# A minibinder against flavin reductase from Clostridium sp. AM58-1XD

Target sequence: MSYGVYIVTTMDGDRPVGCTANSVAQVTADPCYITASIHHDNFTNECIQKAGKFAFSILKEDSKPILIGKFGFRSSRDTDKFEGTEYELADGMPVLKDTKGYVVCEVINTMETETHTIFLGKAVEGEVYDSETPAMTYEYYHRVIKGKSPKTAPVSYRE

Starting binder: GVAAVLALLSDDPFANFEALARYLWRKDVEKTGMSKEEIERRFREAVRKVLGDQFDAVLDRVFAS

Predicted complex (target, then binder):
Amino acid sequence: MSYGVYIVTTMDGDRPVGCTANSVAQVTADPCYITASIHHDNFTNECIQKAGKFAFSILKEDSKPILIGKFGFRSSRDTDKFEGTEYELADGMPVLKDTKGYVVCEVINTMETETHTIFLGKAVEGEVYDSETPAMTYEYYHRVIKGKSPKTAPVSYRE
Amino acid sequence: GVAAVLALLSDDPFANFEALARYLWRKDVEKTGMSKEEIERRFREAVRKVLGDQFDAVLDRVFAS
Repeated sequence: MSYGVYIVTTMDGDRPVGCTANSVAQVTADPCYITASIHHDNFTNECIQKAGKFAFSILKEDSKPILIGKFGFRSSRDTDKFEGTEYELADGMPVLKDTKGYVVCEVINTMETETHTIFLGKAVEGEVYDSETPAMTYEYYHRVIKGKSPKTAPVSYRE
Repeated sequence: GVAAVLALLSDDPFANFEALARYLWRKDVEKTGMSKEEIERRFREAVRKVLGDQFDAVLDRVFAS
């Protein structure tokens, strides 16, 4: 089984921020709890901690490849990744439209490791945009897409 | 709704958590130079505090070798 590719997003005050991730997973069904693992050095990490809230958008196989690069290469600290990106606000969190859909999560706890924060979020809102197109997987990204992007792109689970 | 989106994921939470844990302990060792055993102890403590023991069998597999 291959892992999905997600864009994890939150707010820095009134400014949307986010990063590419492949670490989003549901860990319980009732209540619905989601983990998102974000490296300590990623600006999105500190923004999620301050906001207490995040969303994730599920990339599809034909999501524009620029999304992975834009959200994986650059720090939101220095770059407006959302300029030129189709997004909307859902429950105050930015969510990307060129995707299969999104879930908004309220942070209820964290698990700290030496390198990452694993955010535990309760899913509170979500919408499907595209139920038909297959989801982007990490295997598909590396086999098909990655030949078009630098291997050193900063994604959460880079080898 | 939330349920409709989560149905699109259709993931095995134990397999996903296993892969995450294998990645994270290696990055933690690489950064800190701590032993695998000390990283295991810290990781299990963090996970158990938040998620209880439901992933203990996964973590046994991750740290066995």

All structures here were computer models, and every effect on binding was predicted from them rather than measured.

## Helix 1 and the loop that follows it

The first variant combined Leu9→Tyr, Tyr23→Trp and Leu24→Met, and ranked far worse than the starting binder, which remained the template (the best design so far). Leu9, just past helix 1, had rested against the target's Tyr6, Phe56 and Ile58. In helix 2, Leu24 had met the target's His116 and Ile118, while Tyr23 only grazed His116 and Ser156. The variant had no reliable bound model, so crowding by the larger rings was only one possible cause.

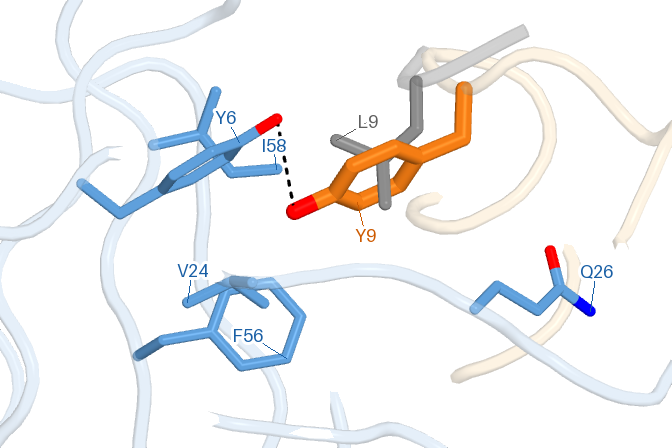
Leu9→Tyr near the target's Tyr6, Phe56 and Ile58, with the old side chain in gray, the new one in orange and target residues in blue. The close-ups each come from a single predicted structure, whose polar contacts are dashed; the description keeps to bonds found in a majority of the models.

Val5→Glu, in helix 1, underperformed the template in silico. Valine had lain across the target's Tyr102, Val103 and Gly126 to Val128. Glutamate kept the latter stretch and hydrogen-bonded to the Glu127 backbone, but lost Tyr102 and Val103, while the binder's Gly1 lost its backbone bond to Gly126. A charge probably suited this partly nonpolar site poorly, especially beside another glutamate.

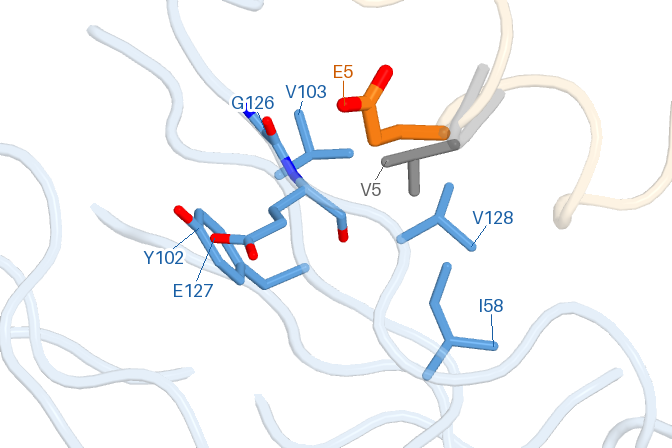
Val5→Glu among the target's Tyr102, Val103, Gly126, Glu127 and Val128.

With Ala4→Ser, Leu9→Ala and Asp28→Gly, the ranking hardly moved, and the template was kept. Position 4 stayed marginal, and Ala9 retained only the target's Tyr6. Gly28, in helix 2, gave up the aspartate's hydrogen bonds to the target's Thr113 to Thr115 loop. Meanwhile, the binder's Leu6 shifted from Cys32 to Gln26 and Ile34, and its Ile39 reached Glu114. These gains may have offset the losses, or the hydrogen bonds may have been worth little.

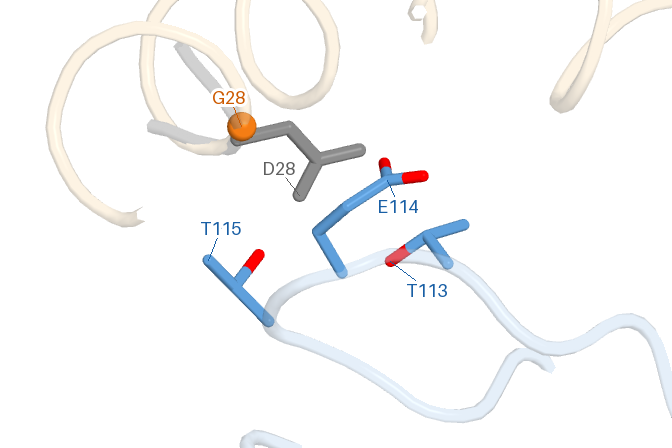
Asp28→Gly beside the target's Thr113, Glu114 and Thr115.

## Helices 2 and 3 and their neighboring loops

A variant carrying Tyr23→Gln, Ala46→Ile and Val50→Ile ranked far below the template. In helix 3, Ala46 had sat at the fringe of the target's Met111 and Glu112, and Val50 had nestled against Asn109, Met111 and Leu120. No dependable complex emerged. The isoleucines may have overfilled that face of the helix, but their effect could not be separated from the loss of the Tyr23 ring.

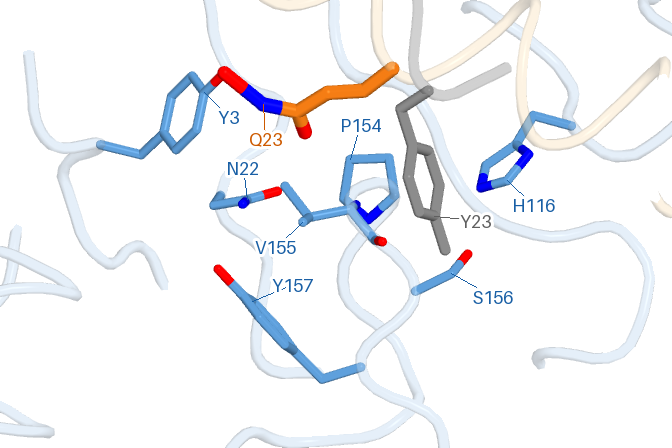
Tyr23→Gln near the target's His116, Val155 and Ser156.

Leu9→Asp, Pro13→Ala and Tyr23→Arg together underperformed by a wide margin, leaving the binder's placement uncertain. Pro13, early in helix 2, had touched the target's Val27. Aspartate at position 9 would have brought a charge to the nonpolar Phe56 and Ile58, a plausible cost that this combination did not isolate.

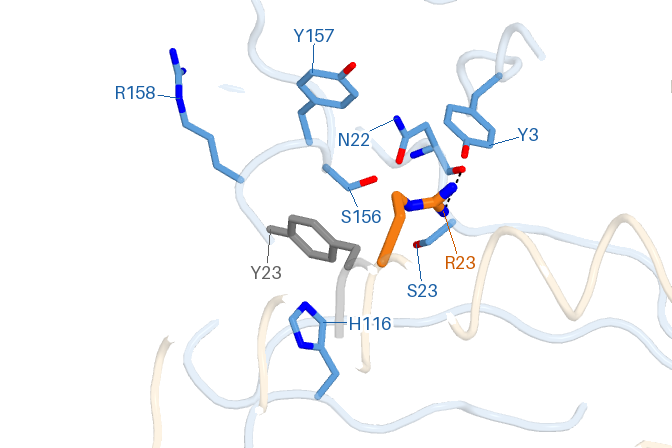
Tyr23→Arg near the target's His116, Ser156 and Arg158.

The combination of Ala19→Met, Tyr23→Glu and Ala46→Tyr also ranked much worse, with no trustworthy pose. Ala19 of helix 2 had lain against the target's Tyr3, and both alanines gave way to far bulkier residues. Every replacement of the binder's Tyr23 had now accompanied a large drop, but always alongside other swaps, so its importance remained a suspicion.

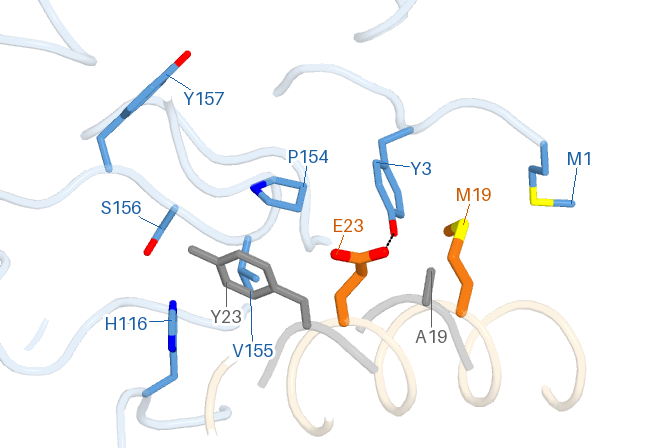
Tyr23→Glu and Ala19→Met near the target's Met1, Tyr3, His116 and Ser156.

Asp11→Asn, Leu20→Ile and Phe55→Leu gave a variant that greatly underperformed in silico. Asp11, in a loop, had made no consistent contact. Leu20 of helix 2 had met the target's Ser37, and Phe55, in the loop after helix 3, had met Val27. Both hydrophobic swaps preserved polarity while changing shape, which may have mattered, though the modelled complex was too uncertain to tell.

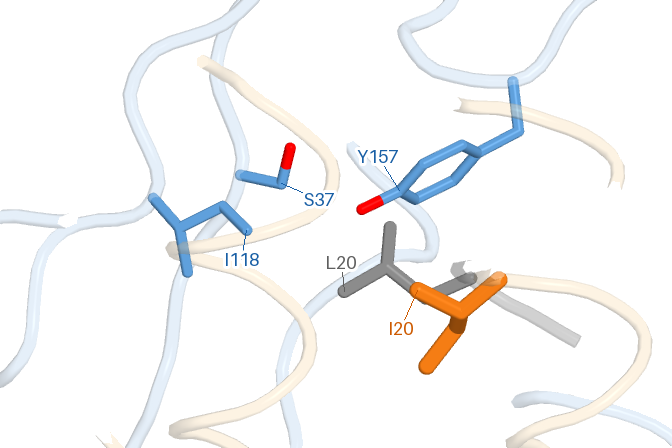
Leu20→Ile, laid onto the template's pose, near the target's Ser37, Ile118 and Tyr157.

## The binder's N-terminus

Val2→Leu, at the start of helix 1, ranked better and became the new template. Valine had touched the target's Ala123 and Glu125; leucine added Val124 and formed a backbone-to-backbone hydrogen bond with Gly126. The binder's Gly1 moved its own bond from Gly126 to Glu127. Its Val5 traded Tyr102 and Val128 for Gly101, and its Leu6 gained Val103. Leucine's longer reach and greater ease in a helix probably helped seat this end against the target's strand.

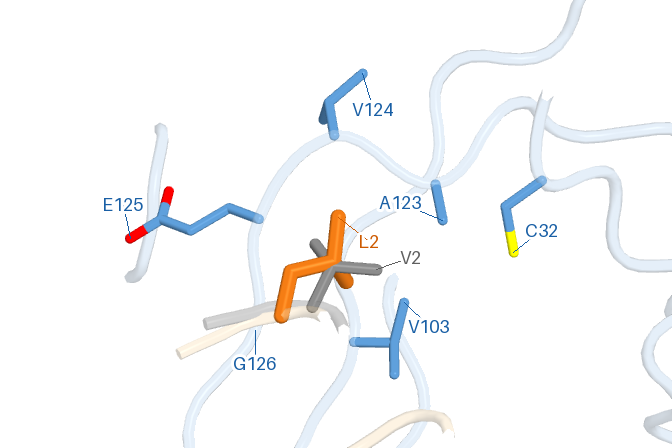
Val2→Leu beside the target's Ala123, Val124, Glu125 and Gly126.

## The faces toward the target's Met111 and Val27

Ala46→Pro alone ranked far worse than the new template, and no credible pose was found. Alanine had only brushed the target's Met111 and Glu112, so there was little contact to lose. Proline lacks the backbone NH needed within a helix, and it probably distorted helix 3.

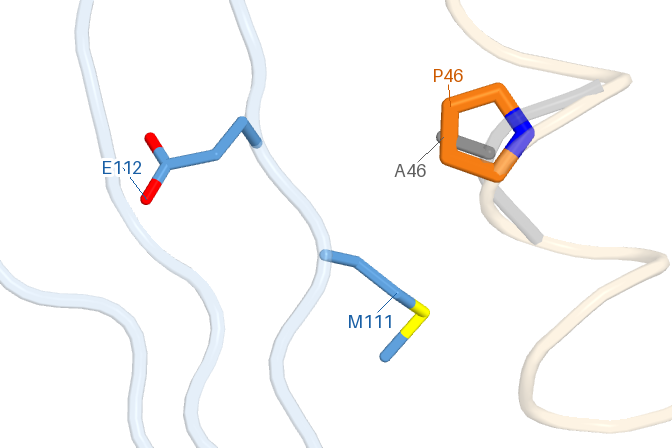
Ala46→Pro next to the target's Met111 and Glu112.

The variant with Pro13→His, Val50→Asn and Phe55→Ile underperformed heavily and could not be placed with confidence. In the template, Pro13 lay against the target's Val27, Phe55 skimmed that same residue, and Val50 met Asn109 and Met111. Two nonpolar contact residues became polar, which may have been costly, but no single swap could be blamed.

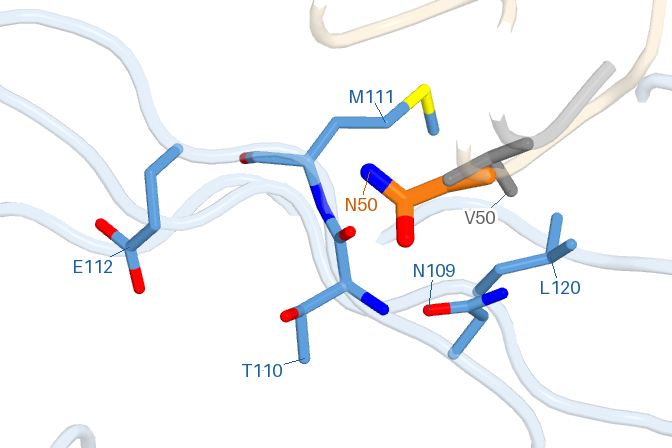
Val50→Asn, laid onto the template's pose, near the target's Asn109, Met111 and Leu120.

Phe17→Tyr, in helix 2, ranked far below the template. Phenylalanine had made only glancing contact with the target's Val27, and the variant yielded no reliable complex, so the contacts did not explain the drop. The added hydroxyl may have been buried without a partner, within the binder or at the interface.

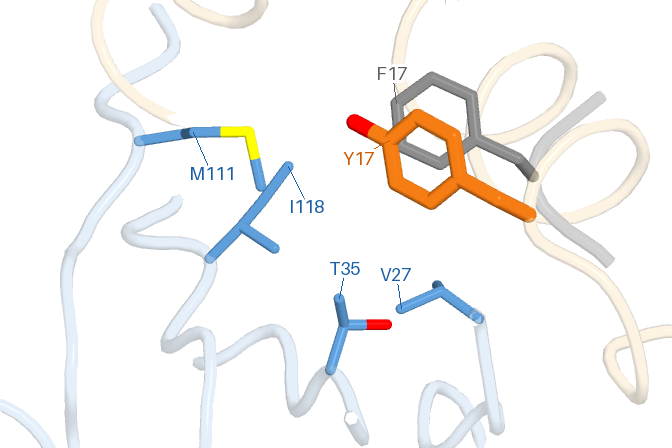
Phe17→Tyr near the target's Val27, Thr35, Met111 and Ile118.

## The sheet beneath helix 1

Val5→Ala, Leu6→Lys and Ser10→Glu ranked about level with the template, which was retained. Ala5 kept the target's Gly126 and Glu127 but lost Gly101 and Val103, and Lys6 kept Cys32 but lost Val103. Glu10, in the loop, lacked even the serine's faint contact with Gln26. The binder's Leu8 gained Val128 while its Leu9 lost Tyr6. Position 5 thus seemed to accept a smaller nonpolar residue, at least in this company.

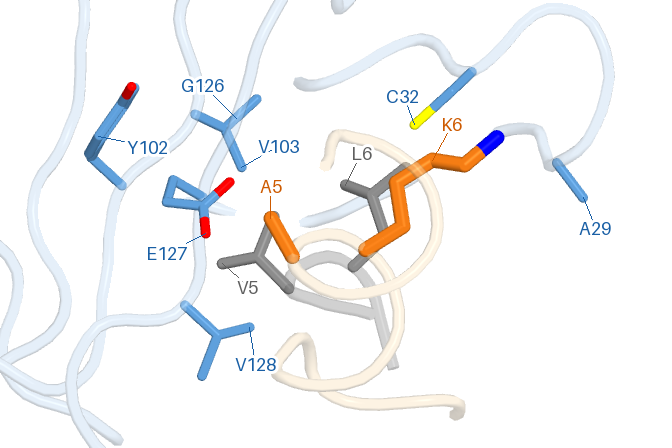
Val5→Ala and Leu6→Lys near the target's Cys32, Val103, Gly126 and Glu127.

On its own, Leu9→Gln underperformed badly in silico. Leucine had pressed against the target's Tyr6 and Phe56, whereas glutamine offered only a hydrogen bond to Tyr6. Nearby, the binder's Leu2 lost Val124, Leu6 lost Val103 and Leu8 lost Ile58, although Val5 and Leu8 reached Val128. The bond probably could not repay the cost of burying an amide against nonpolar side chains. Since alanine had been tolerated here in combination, polarity looked more damaging than lost bulk.

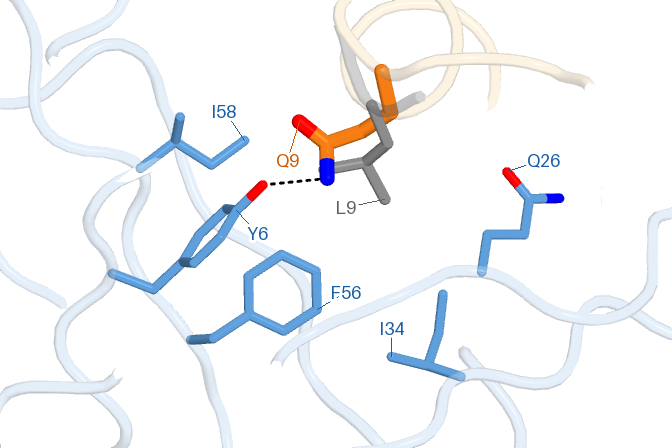
Leu9→Gln near the target's Tyr6, Phe56 and Ile58.

Leu9→Ile, Lys27→Asn and Val47→Ile together ranked much worse. Ile9 kept the target's Phe56 and exchanged Tyr6 for Ile58. Asn27 in helix 2 turned a slight contact with Thr115 into a hydrogen bond, and Ile47 in helix 3 made firmer contact with Met111. These apparent gains left the result unexplained; strain from the newly branched side chains was one possibility.

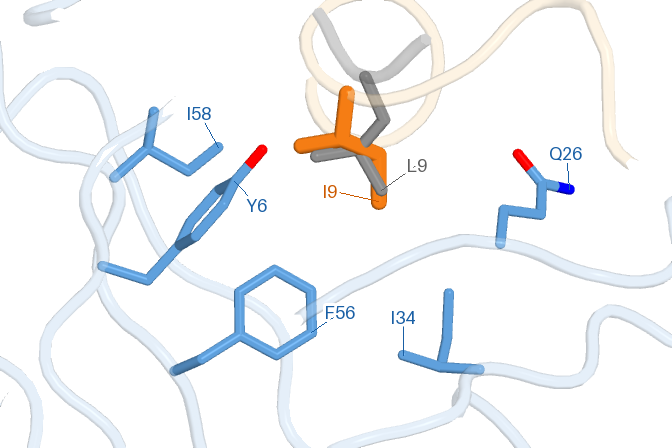
Leu9→Ile near the target's Tyr6, Phe56 and Ile58.

## Contacts around the rim

A variant with Leu8→Phe, Asn16→Gln and Lys49→Arg outperformed the template in silico and replaced it, carrying all three swaps forward with Leu2. Phe8, at the end of helix 1, kept the target's Ile58 and Lys100 and extended to Val128. Gln16 in helix 2 stayed against Ala25 but lost the hydrogen bond to the Gln26 backbone. Arg49 in helix 3 bonded to the Thr110 backbone, where lysine had made no lasting contact. Smaller shifts brought the binder's Val5 back to Tyr102 and its Val50 back to Leu120. Both the broader ring and the arginine's hydrogen bond were plausible contributors, but neither was tested alone.

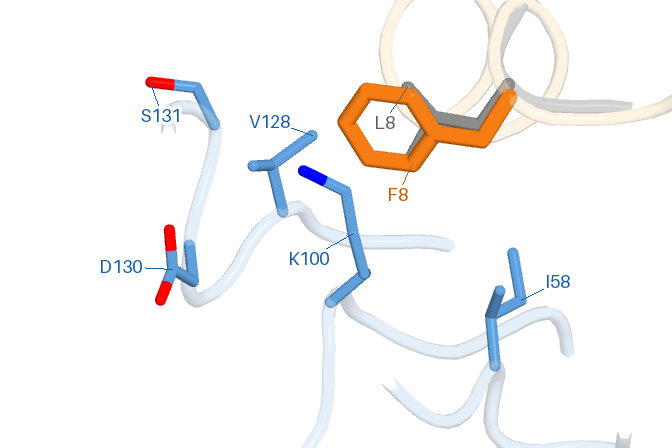
Leu8→Phe among the target's Ile58, Lys100 and Val128.

Phe55→Val ranked far worse than this template. The ring had reached the target's Val27, whereas valine made no steady contact, and the binder's Met34 also lost Glu114. New contacts from Leu2 to Val124 and Gln16 to Tyr3 did not compensate. Together with the earlier variants containing leucine or isoleucine here, this suggested a need for the ring's size, perhaps to support the binder's own fold as well.

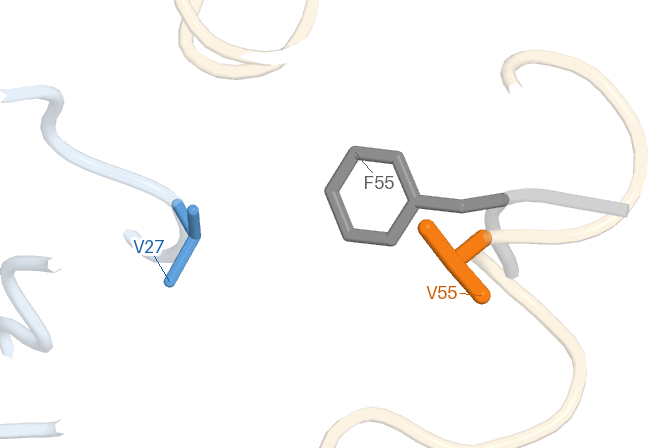
Phe55→Val opposite the target's Val27.

Leu2→Ile, Ala19→Ile and Met34→Leu underperformed in silico and were not kept. Ile2 gained the target's Val124 but lost Val103 and Gly126, including the backbone hydrogen bond, and the binder's Gly1 lost its bond to Glu127. Ile19 added the target's Met1 to Tyr3, while Leu34, in the loop between helices 2 and 3, no longer reached Glu114. Isoleucine branches close to the backbone, as the original valine did, which may have unsettled the N-terminus, though the other swaps could also have contributed.

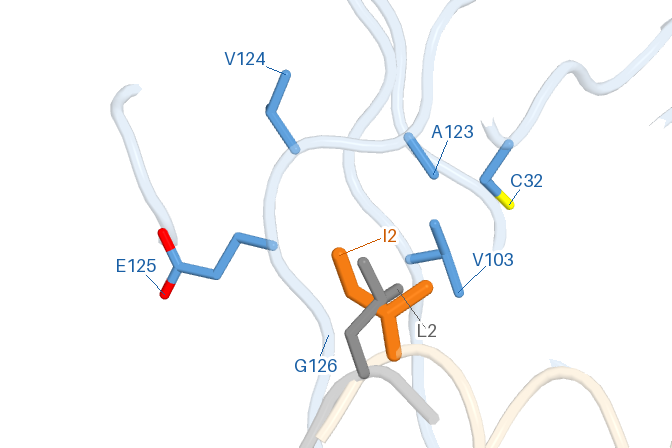
Leu2→Ile near the target's Val103, Ala123, Val124, Glu125 and Gly126.

## The assembled interface

The best design carried Val2→Leu, Leu8→Phe, Asn16→Gln and Lys49→Arg. It ranked far better than the starting binder, and its interface was predicted with confidence.

Final sequence: GLAAVLAFLSDDPFAQFEALARYLWRKDVEKTGMSKEEIERRFREAVRRVLGDQFDAVLDRVFAS

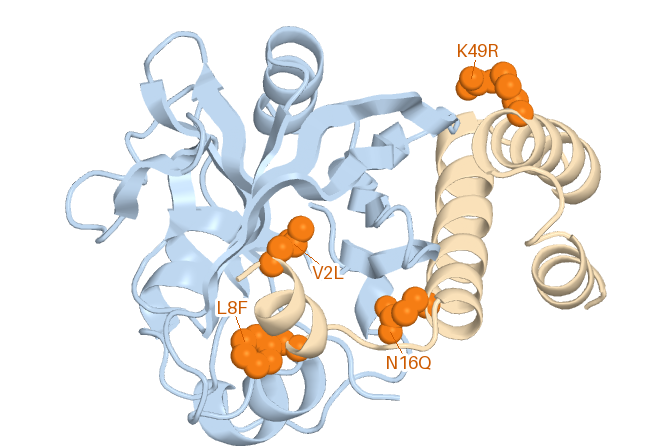
The whole final complex, with the target in pale blue, the binder in pale orange and the side chains that differ from the start as orange spheres.

The predictions favored nonpolar side chains spread over the target's strands. At the binder's N-terminus, they favored leucine at position 2, backbone bonds to the target's Gly126 and Glu127, and a small nonpolar residue at position 5. Leucine suited position 9, against the target's Tyr6 and Phe56, and phenylalanine suited position 55, against Val27. Phe8, Gln16 and Arg49 were favored as a set.

In the final model, the binder's Leu24 and Phe43 covered the target's Ile118, and its Val50 and Leu51 covered Met111 and Leu120. Its Asp28 hydrogen-bonded to the Thr113 to Thr115 loop, and its Arg42 formed a salt bridge with Glu114. None of these was tested alone, and Asp28 was dispensable in one combination.

The predictions disfavored glutamate at binder position 5, glutamine at 9, tyrosine at 17, proline at 46 and valine at 55. Less directly, they argued for keeping Tyr23 and a small residue at 46. At positions 5 and 9, a new hydrogen bond did not make up for the loss of nonpolar contact.